Scientist: The target is PqqD, the pyrroloquinoline quinone biosynthesis peptide chaperone from Pseudomonadota: MSETITITAENIIEISPMYLFRWEEPQQAYVLLYPEGIVKVNETGAEILKLCDGINTVSEVITKLNDKYSTDVTESINKFLEVAHAKGWVRIKS

The starting minibinder is: SEEKDEELEELIKLIEKARKRLEKFLEEEEIDVISAFLAIEYGIEMIKRGLKLIKEGGVSEEVIKKLIIAIIKFLKVARKVLKKLIKQFQ

The two are predicted to dock like this:
């Protein structure tokens, strides 16, 4: 059963309740903690996930990170969110 | 309510997954300390969320019983894992 989900600028995205997102000193990385283990998240992914709070729209995430890096990172954010959604790390709240 | 019951049942499933992860540590020759504590912490957090949901009201007695059973099973295995860790430091 194939499902293609298009995340839109108006969608509100949140980290799935299945995951605990936090910094882990032994790994020296942000991780998504789940029952069977952890997923290490690189610095770019962690910055995106910090904004996936169930409040920001995708548009707001993009605007905040474009401002933070003083460059257009829109394509990178959209690609990350597509992968994260496919992996179940994030879900569409609305 | 049906919505509250379903939400708690999802948490119960996560507690059970954490318990099963802990059971696998008991099969290992040497437990990785950090991994074991992460699994325990995860289960404790899901338990906390379940208890909060009960405090909000609207959860049936049947599902509350399921949570209690899941907590008991989780704590029993967590105790075994911690005891094995203490032996490992000998």
């Amino acid at each position: 059963m194939s499902e293609t989900i298009t995340i839109t600028a108006e969608n509100i995205i949140e980290i799935s309740p299945m995951y605990l997102f936090r910094w882990e000193e032994p790994q020296q990385a942000y991780v998504l903690l789940y029952p069977e283990g952890i997923v290490k998240v690189n610095e770019t992914g962690a910055e995106i996930l910090k904004l996936c709070d169930g409040i920001n729209t995708v548009s707001e995430v993009i605007t905040k990170l474009n401002d933070k890096y003083s460059t257009d990172v829109t394509e990178s954010i959209n690609k990350f969110l597509e992968v994260a959604h496919a992996k179940g790390w994030v879900r569409i709240k609305s | 309510s049906e919505e509250k019951d379903e939400e708690l049942e999802e948490l119960i499933k996560l507690i059970e997954k954490a318990r099963k992860r802990l059971e696998k540590f008991l099969e290992e020759e040497e437990i990785d300390v950090i991994s074991a504590f992460l699994a325990i912490e995860y289960g404790i957090e899901m338990i906390k969320r379940g208890l909060k949901l009960i405090k909000e009201g609207g959860v049936s007695e049947e599902v509350i019983k399921k949570l209690i059973i899941a907590i008991i099973k989780f704590l029993k295995v967590a105790r075994k894992v911690l005891k094995k860790l203490i032996k490992q430091f000998q």

All structures and binding outcomes here are predictions from modeled complexes, not measurements.

Does K17Y+Y42Q bind more tightly or more loosely than the starting design, our baseline?

Colleague: Far more loosely, the prediction says, so the baseline stays. Binder Lys17 originally rests on target Pro35, while binder Tyr42 hydrogen-bonds to the target's Met18 backbone and lies against Leu20, Leu33, Tyr34 and Pro35. The mutant cannot be placed reliably, but glutamine probably covers that nonpolar patch poorly.

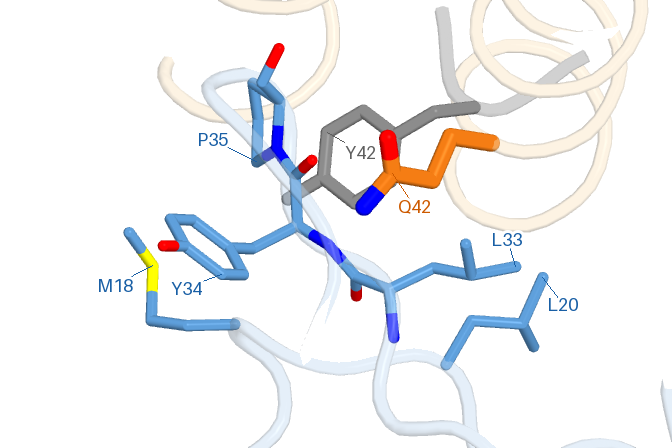
Y42Q near target Met18, Leu33 and Pro35, with the old side chain gray, the new one orange and target residues blue. These views use one predicted model apiece and draw its polar contacts as dashes; the text counts only contacts that most of the models share.

Scientist: Estimate whether E10I+K17R improves, impairs or maintains binding.

Colleague: It greatly improves predicted binding and becomes the baseline. On the binder's first helix, Arg17 keeps lysine's contact with target Pro35 and adds a salt bridge to Glu36. Binder position 10 has no steady contact before or after, so the bridge is the likelier explanation, though neither substitution is isolated.

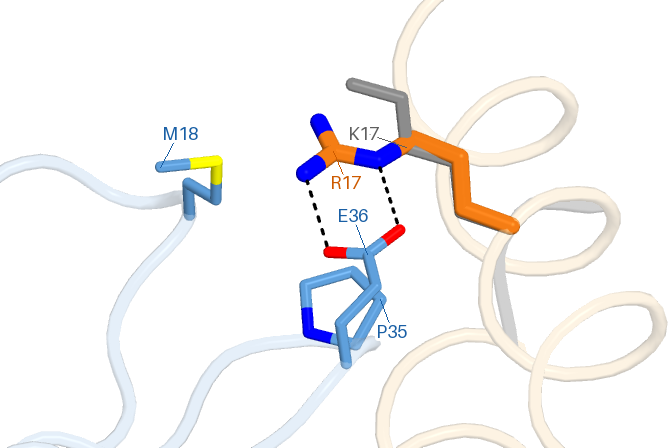
K17R beside target Met18, Pro35 and Glu36.

Scientist: Does R17K+E41R make the association less stable?

Colleague: Yes, much less stable in the model. Binder Lys17 lacks the bridge to target Glu36. On the second helix, binder Glu41 pairs with target Arg22; arginine there pairs with target Glu24 but sits close to Arg22's like charge. Binder Glu45 picks up Arg22, apparently without making up the losses.

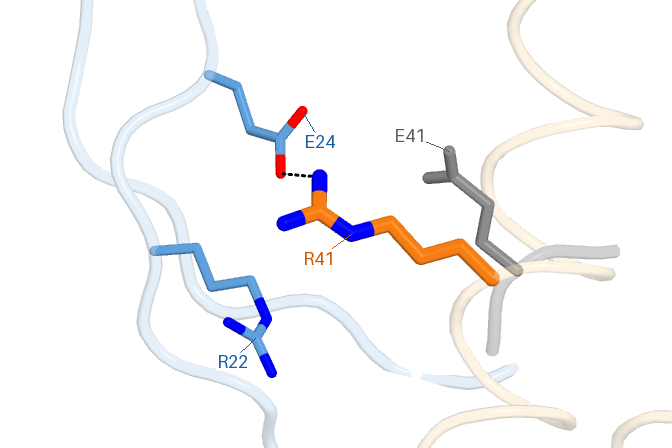
E41R with target Arg22 and Glu24.

Scientist: Is R21E+Y42K tighter or looser than the baseline?

Colleague: It is predicted to be far looser, with no dependable bound arrangement. In the baseline, binder Arg21 touches target Pro35 and hydrogen-bonds to the Glu36 backbone. Glutamate might repel Glu36, while lysine at binder position 42 would bring charge into tyrosine's nonpolar site.

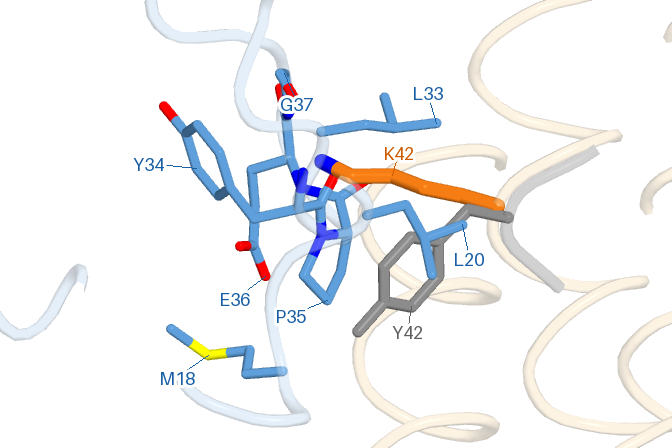
Y42K, laid onto the earlier design's pose, near target Leu20, Leu33 and Pro35.

Scientist: What is your estimate for R21K+E45K?

Colleague: I expect impaired binding. Binder Lys21 still touches target Glu36 but loses the backbone hydrogen bond and the Pro35 contact. Binder Lys45 lies on target Leu20 as glutamate does, but puts positive charge near target Arg22. Either could hurt.

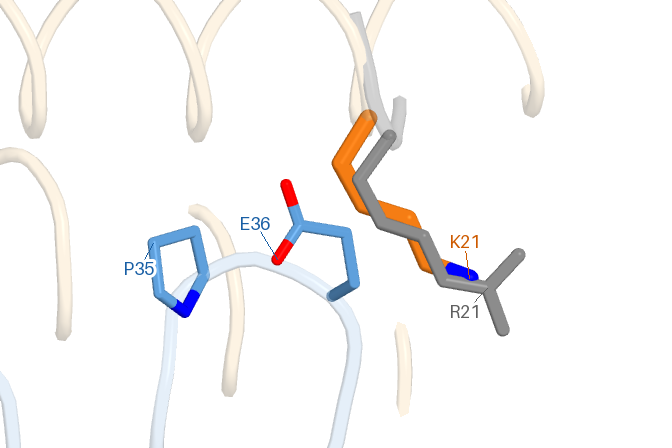
R21K beside target Pro35 and Glu36.

Scientist: Does R17Y+R21W destabilize the complex?

Colleague: Yes, the predicted loss is large. Binder Tyr17 keeps target Pro35, and binder Trp21 spreads across target Leu33 through Glu36. However, the arginines' salt bridge and backbone hydrogen bond to Glu36 disappear. Broader packing seems a poor replacement, even with binder Lys24 now pairing with Glu36.

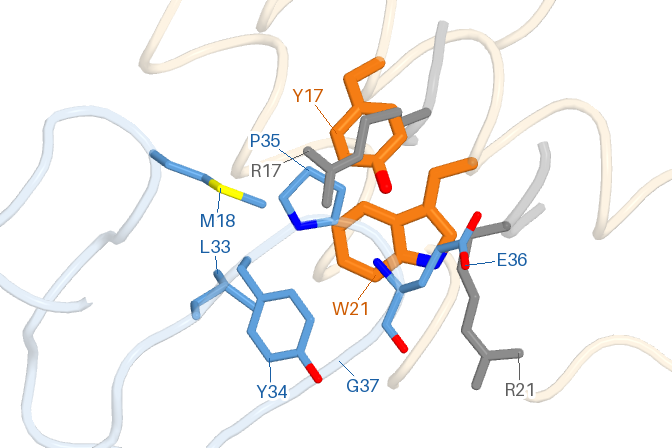
R17Y+R21W with target Leu33, Tyr34, Pro35 and Glu36.

Scientist: Does I34F+L38Q bind more tightly or more loosely?

Colleague: Neither; predicted binding is about the same, and the baseline stays. On the binder's second helix, Phe34 retains the contact with target Pro26, and Gln38 the one with target Leu33. These positions appear to allow some variety.

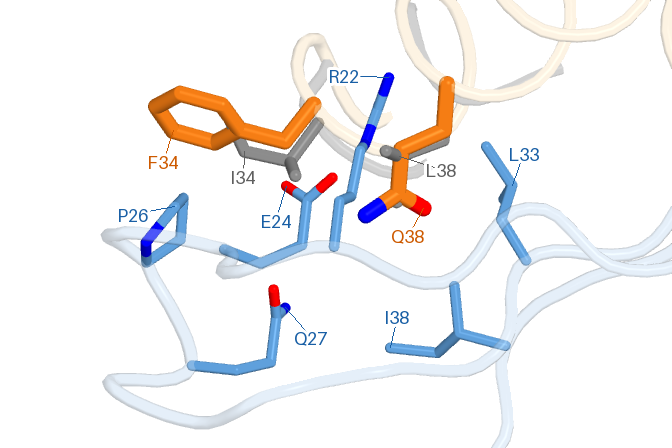
I34F+L38Q near target Pro26 and Leu33.

Scientist: Would K13N+A18V improve, impair or maintain binding?

Colleague: It improves computed binding, and both substitutions join the baseline. Binder Ala18 only grazes target Pro35, whereas valine sits against it, plausibly filling a small gap, although binder Arg21 loses its own Pro35 contact. Binder position 13 makes no lasting contact either way, but a contribution from it cannot be excluded.

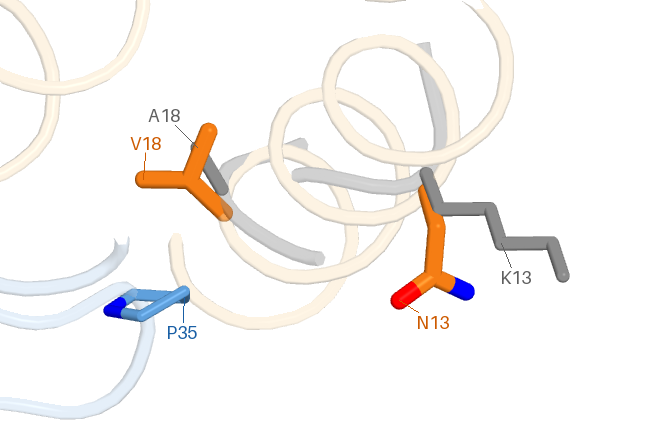
K13N+A18V with target Pro35.

Scientist: Is the association less stable with R17S+L38G?

Colleague: Yes, far less, by prediction. Binder Ser17 touches target Pro35 but cannot form the salt bridge to Glu36. Binder Gly38 gives up most of leucine's contact with target Leu33, and glycine may also loosen the helix.

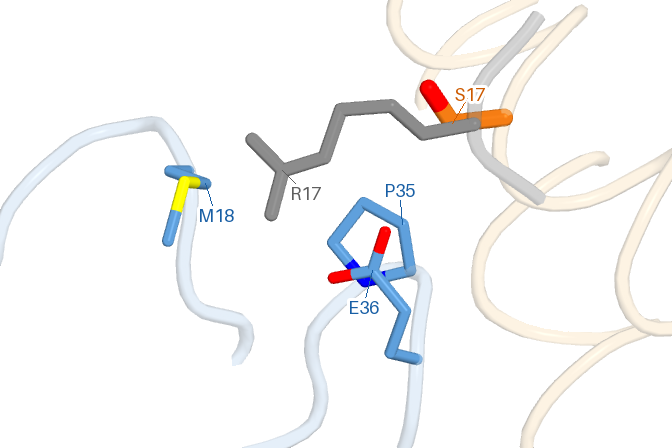
R17S near target Met18, Pro35 and Glu36.

Scientist: Does E7D+L14A tighten or loosen binding?

Colleague: It tightens modeled binding and becomes the baseline. Binder Asp7 forms a salt bridge with target Arg91, where glutamate has no steady partner. Binder Ala14 largely gives up leucine's contact with target Met18, but binder Ile10 and Met46 now reach that methionine, and binder Leu11 meets target Pro17. The smaller residue may let its neighbors settle closer, although a few contacts elsewhere lapse.

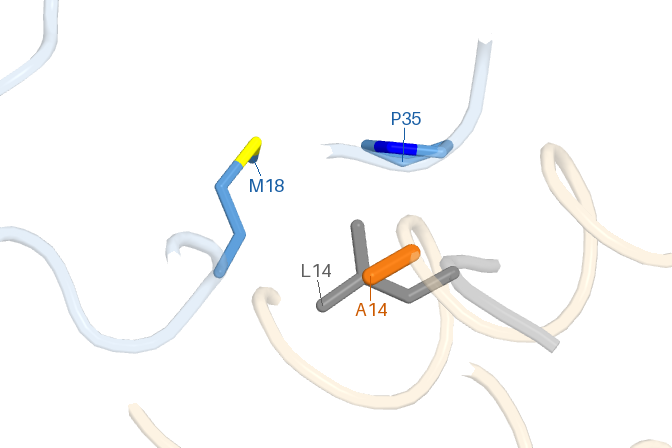
L14A beside target Met18 and Pro35.

Scientist: Estimate the effect of V18I+R21Y.

Colleague: Binding is expected to suffer. Binder Ile18 keeps valine's contact with target Pro35, but binder Tyr21 only brushes that proline and loses arginine's hold on the target's Glu36 backbone. That missing hydrogen bond is a plausible cause.

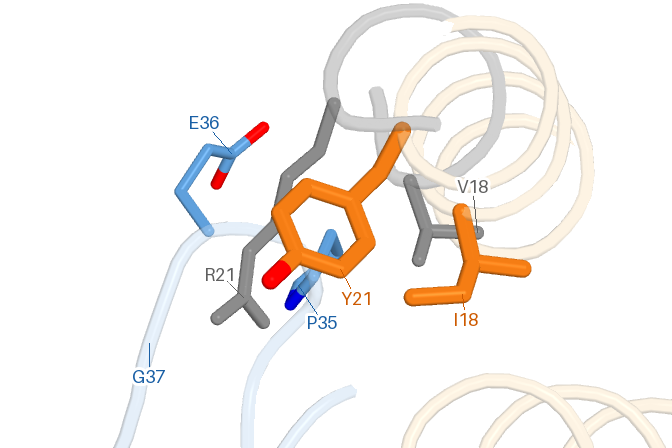
V18I+R21Y with target Pro35, Glu36 and Gly37.

Scientist: Does V18M+E45G make the complex less stable?

Colleague: Yes, computed stability falls sharply. The binder's new Met18 still touches target Pro35, but binder Arg21 lets go of target Glu36, perhaps displaced by the longer neighbor. Binder Gly45 loses the contact with target Leu20 and may weaken its helix.

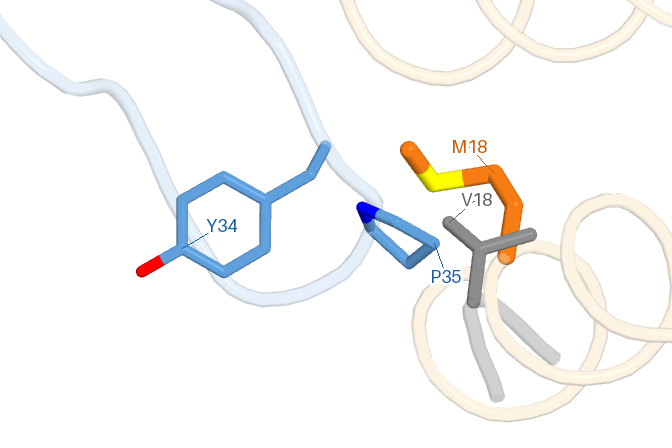
V18M near target Tyr34 and Pro35.

Scientist: Is binding tighter or looser with D7H+Y42H?

Colleague: Looser, in the prediction. Binder His7 touches target Pro17 instead of pairing with Arg91. Binder His42 hydrogen-bonds to the backbones of target Met18 and Tyr34 but no longer packs against Met18. The added hydrogen bond apparently cannot offset the lost charge pair and smaller ring.

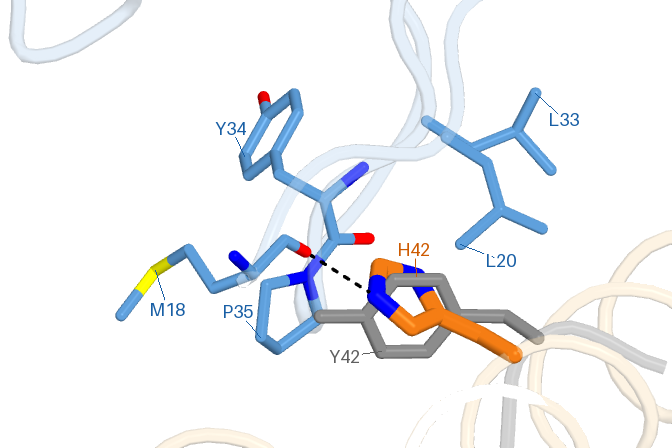
Y42H among target Met18, Leu33, Tyr34 and Pro35.

Scientist: Should L11E+R17N help binding, harm it or leave it unchanged?

Colleague: It is predicted to harm it greatly. Binder Asn17 keeps target Pro35 but loses the Glu36 salt bridge. Binder Glu11 still meets target Pro17, though a carboxylate probably suits that ring less than leucine does. Binder Met46 also leaves target Met18.

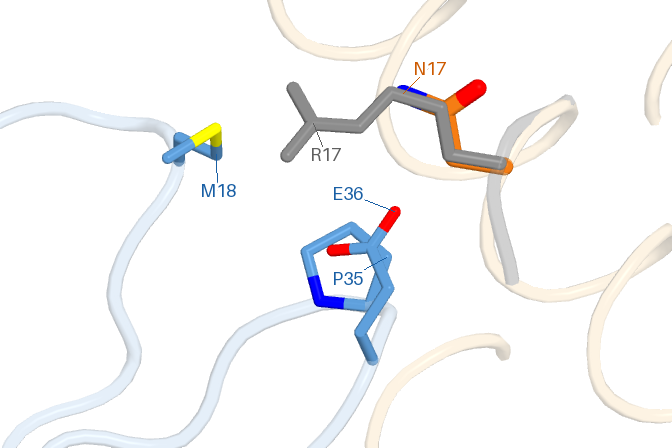
R17N beside target Met18, Pro35 and Glu36.

Scientist: Does D7N+R17K reduce the association's stability?

Colleague: Yes, the modeled association is less stable. Binder Asn7 holds target Arg91 through a hydrogen bond in place of a salt bridge. Binder Lys17 again fails to pair with target Glu36, and binder Arg21 loses its backbone bond there. Position 17 seems to need arginine's reach and shape as well as its charge.

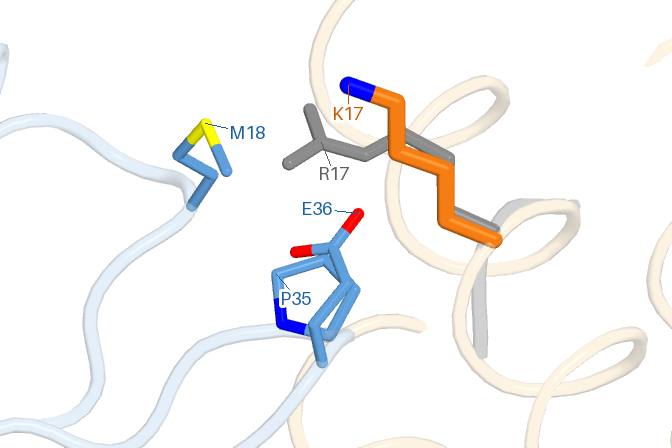
R17K with target Met18, Pro35 and Glu36.

Scientist: Does A14D+R49S hold the target more tightly or more loosely?

Colleague: Much more loosely, as computed. Binder Arg49, on the second helix, hydrogen-bonds to the backbones of target Pro17 and Tyr19, which serine seems too short to reach. Binder Asp14 presses a charge against target Pro35, and binder positions 7, 10 and 11 lose their contacts, suggesting that the first helix shifts.

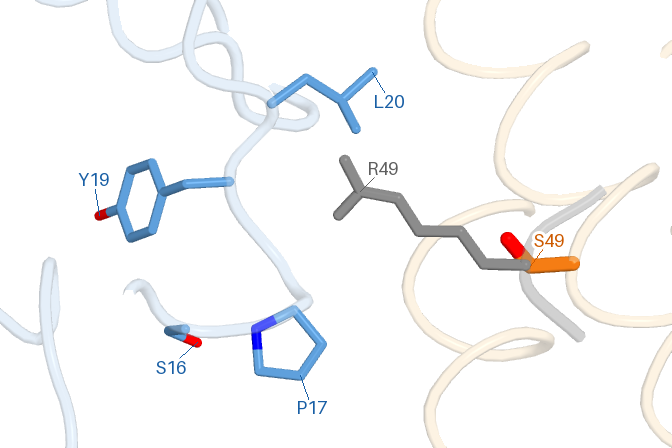
R49S near target Ser16, Pro17, Tyr19 and Leu20.

Scientist: What do you estimate for L11M+Y42L?

Colleague: I expect weaker binding. Binder Leu42 keeps target Leu33, Tyr34 and Pro35, but loses the packing on Met18 and has no hydroxyl for its backbone. Binder Met11 scarcely reaches target Pro17, so both substitutions may contribute.

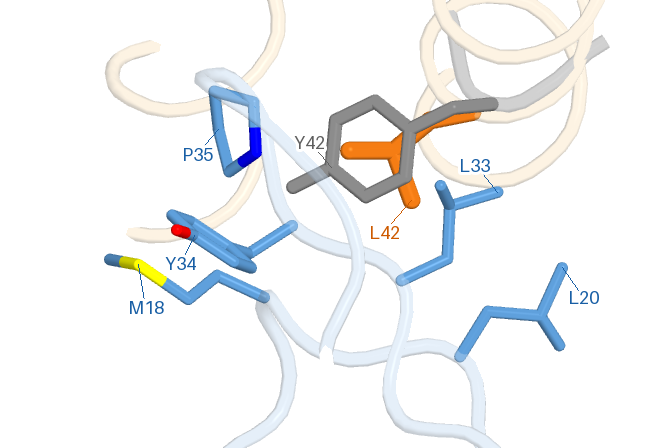
Y42L among target Met18, Leu33, Tyr34 and Pro35.

Scientist: Is the complex less stable with E41Y+Y42I?

Colleague: Yes, according to the prediction. Binder Tyr41 trades the salt bridge with target Arg22 for a hydrogen bond, and touches Leu33. Binder Ile42 lies against target Leu20, Leu33 and Tyr34 but loses Met18 and Pro35. New packing again seems not to repay the lost polar interactions.

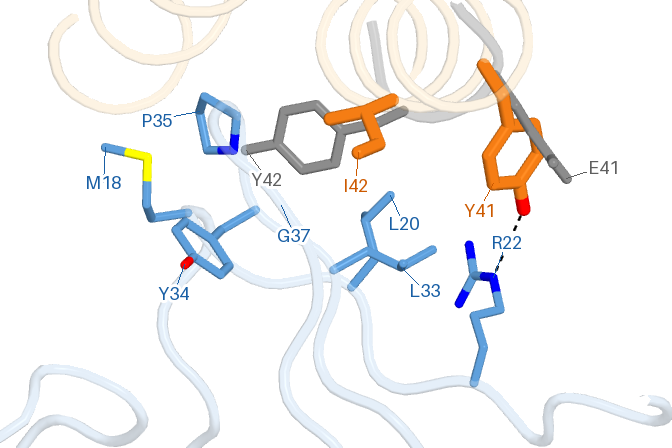
E41Y+Y42I with target Leu20, Arg22, Leu33 and Tyr34.

Scientist: Is I10S+L11F a tighter or looser mutant?

Colleague: Looser in the model. Binder Ser10 still touches target Met18, and binder Phe11 adds Met18 to its contact with target Pro17. However, binder Asp7 loses target Arg91, and binder Met46 loses target Met18, possibly because the bulky ring alters the fit.

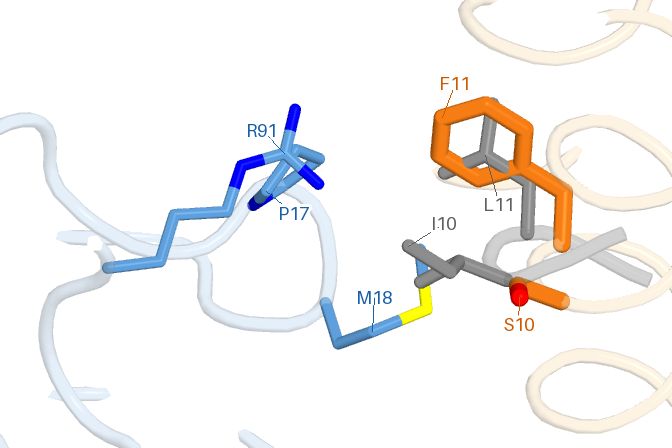
I10S+L11F near target Pro17, Met18 and Arg91.

Scientist: Which design is best overall?

Colleague: The one carrying E7D+E10I+K13N+L14A+K17R+A18V, which has a confidently modeled interface and is predicted to bind far better than the start: SEEKDEDLEILINAIERVRKRLEKFLEEEEIDVISAFLAIEYGIEMIKRGLKLIKEGGVSEEVIKKLIIAIIKFLKVARKVLKKLIKQFQ

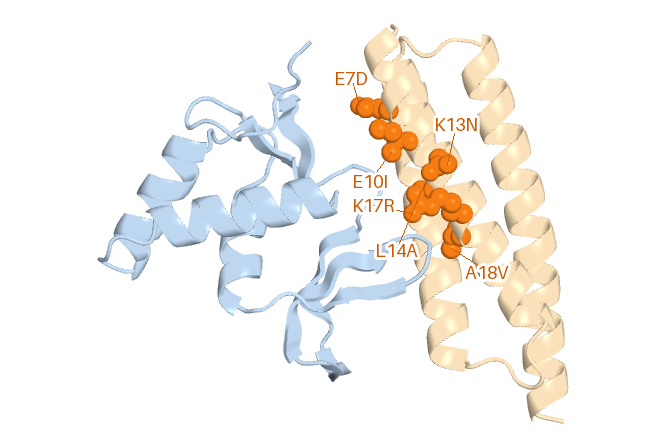
The final complex, with the target pale blue, the binder pale orange and side chains that differ from the start as orange spheres.

Scientist: What does this target want from a binder?

Colleague: The substitutions come in pairs, so individual roles are inferred. The predictions favor three binder arginines: Arg17 for a salt bridge with target Glu36, Arg21 for that residue's backbone, and Arg49 for the backbones of target Pro17 and Tyr19. They also favor acids at binder positions 7 and 41, facing target Arg91 and Arg22.

At the center, they favor binder Tyr42, which combines a backbone hydrogen bond with broad packing. Around it, binder Val18 fits target Pro35, binder Ile10 and Met46 cover target Met18, and binder Leu11 meets target Pro17, with a small residue at binder position 14 apparently leaving room. Binder positions 34 and 38 tolerate some change.

The predictions argue against glycine at binder positions 38 and 45, positive charge near target Arg22, charged residues on the nonpolar patch, and giving up a well-placed salt bridge or hydrogen bond for extra bulk.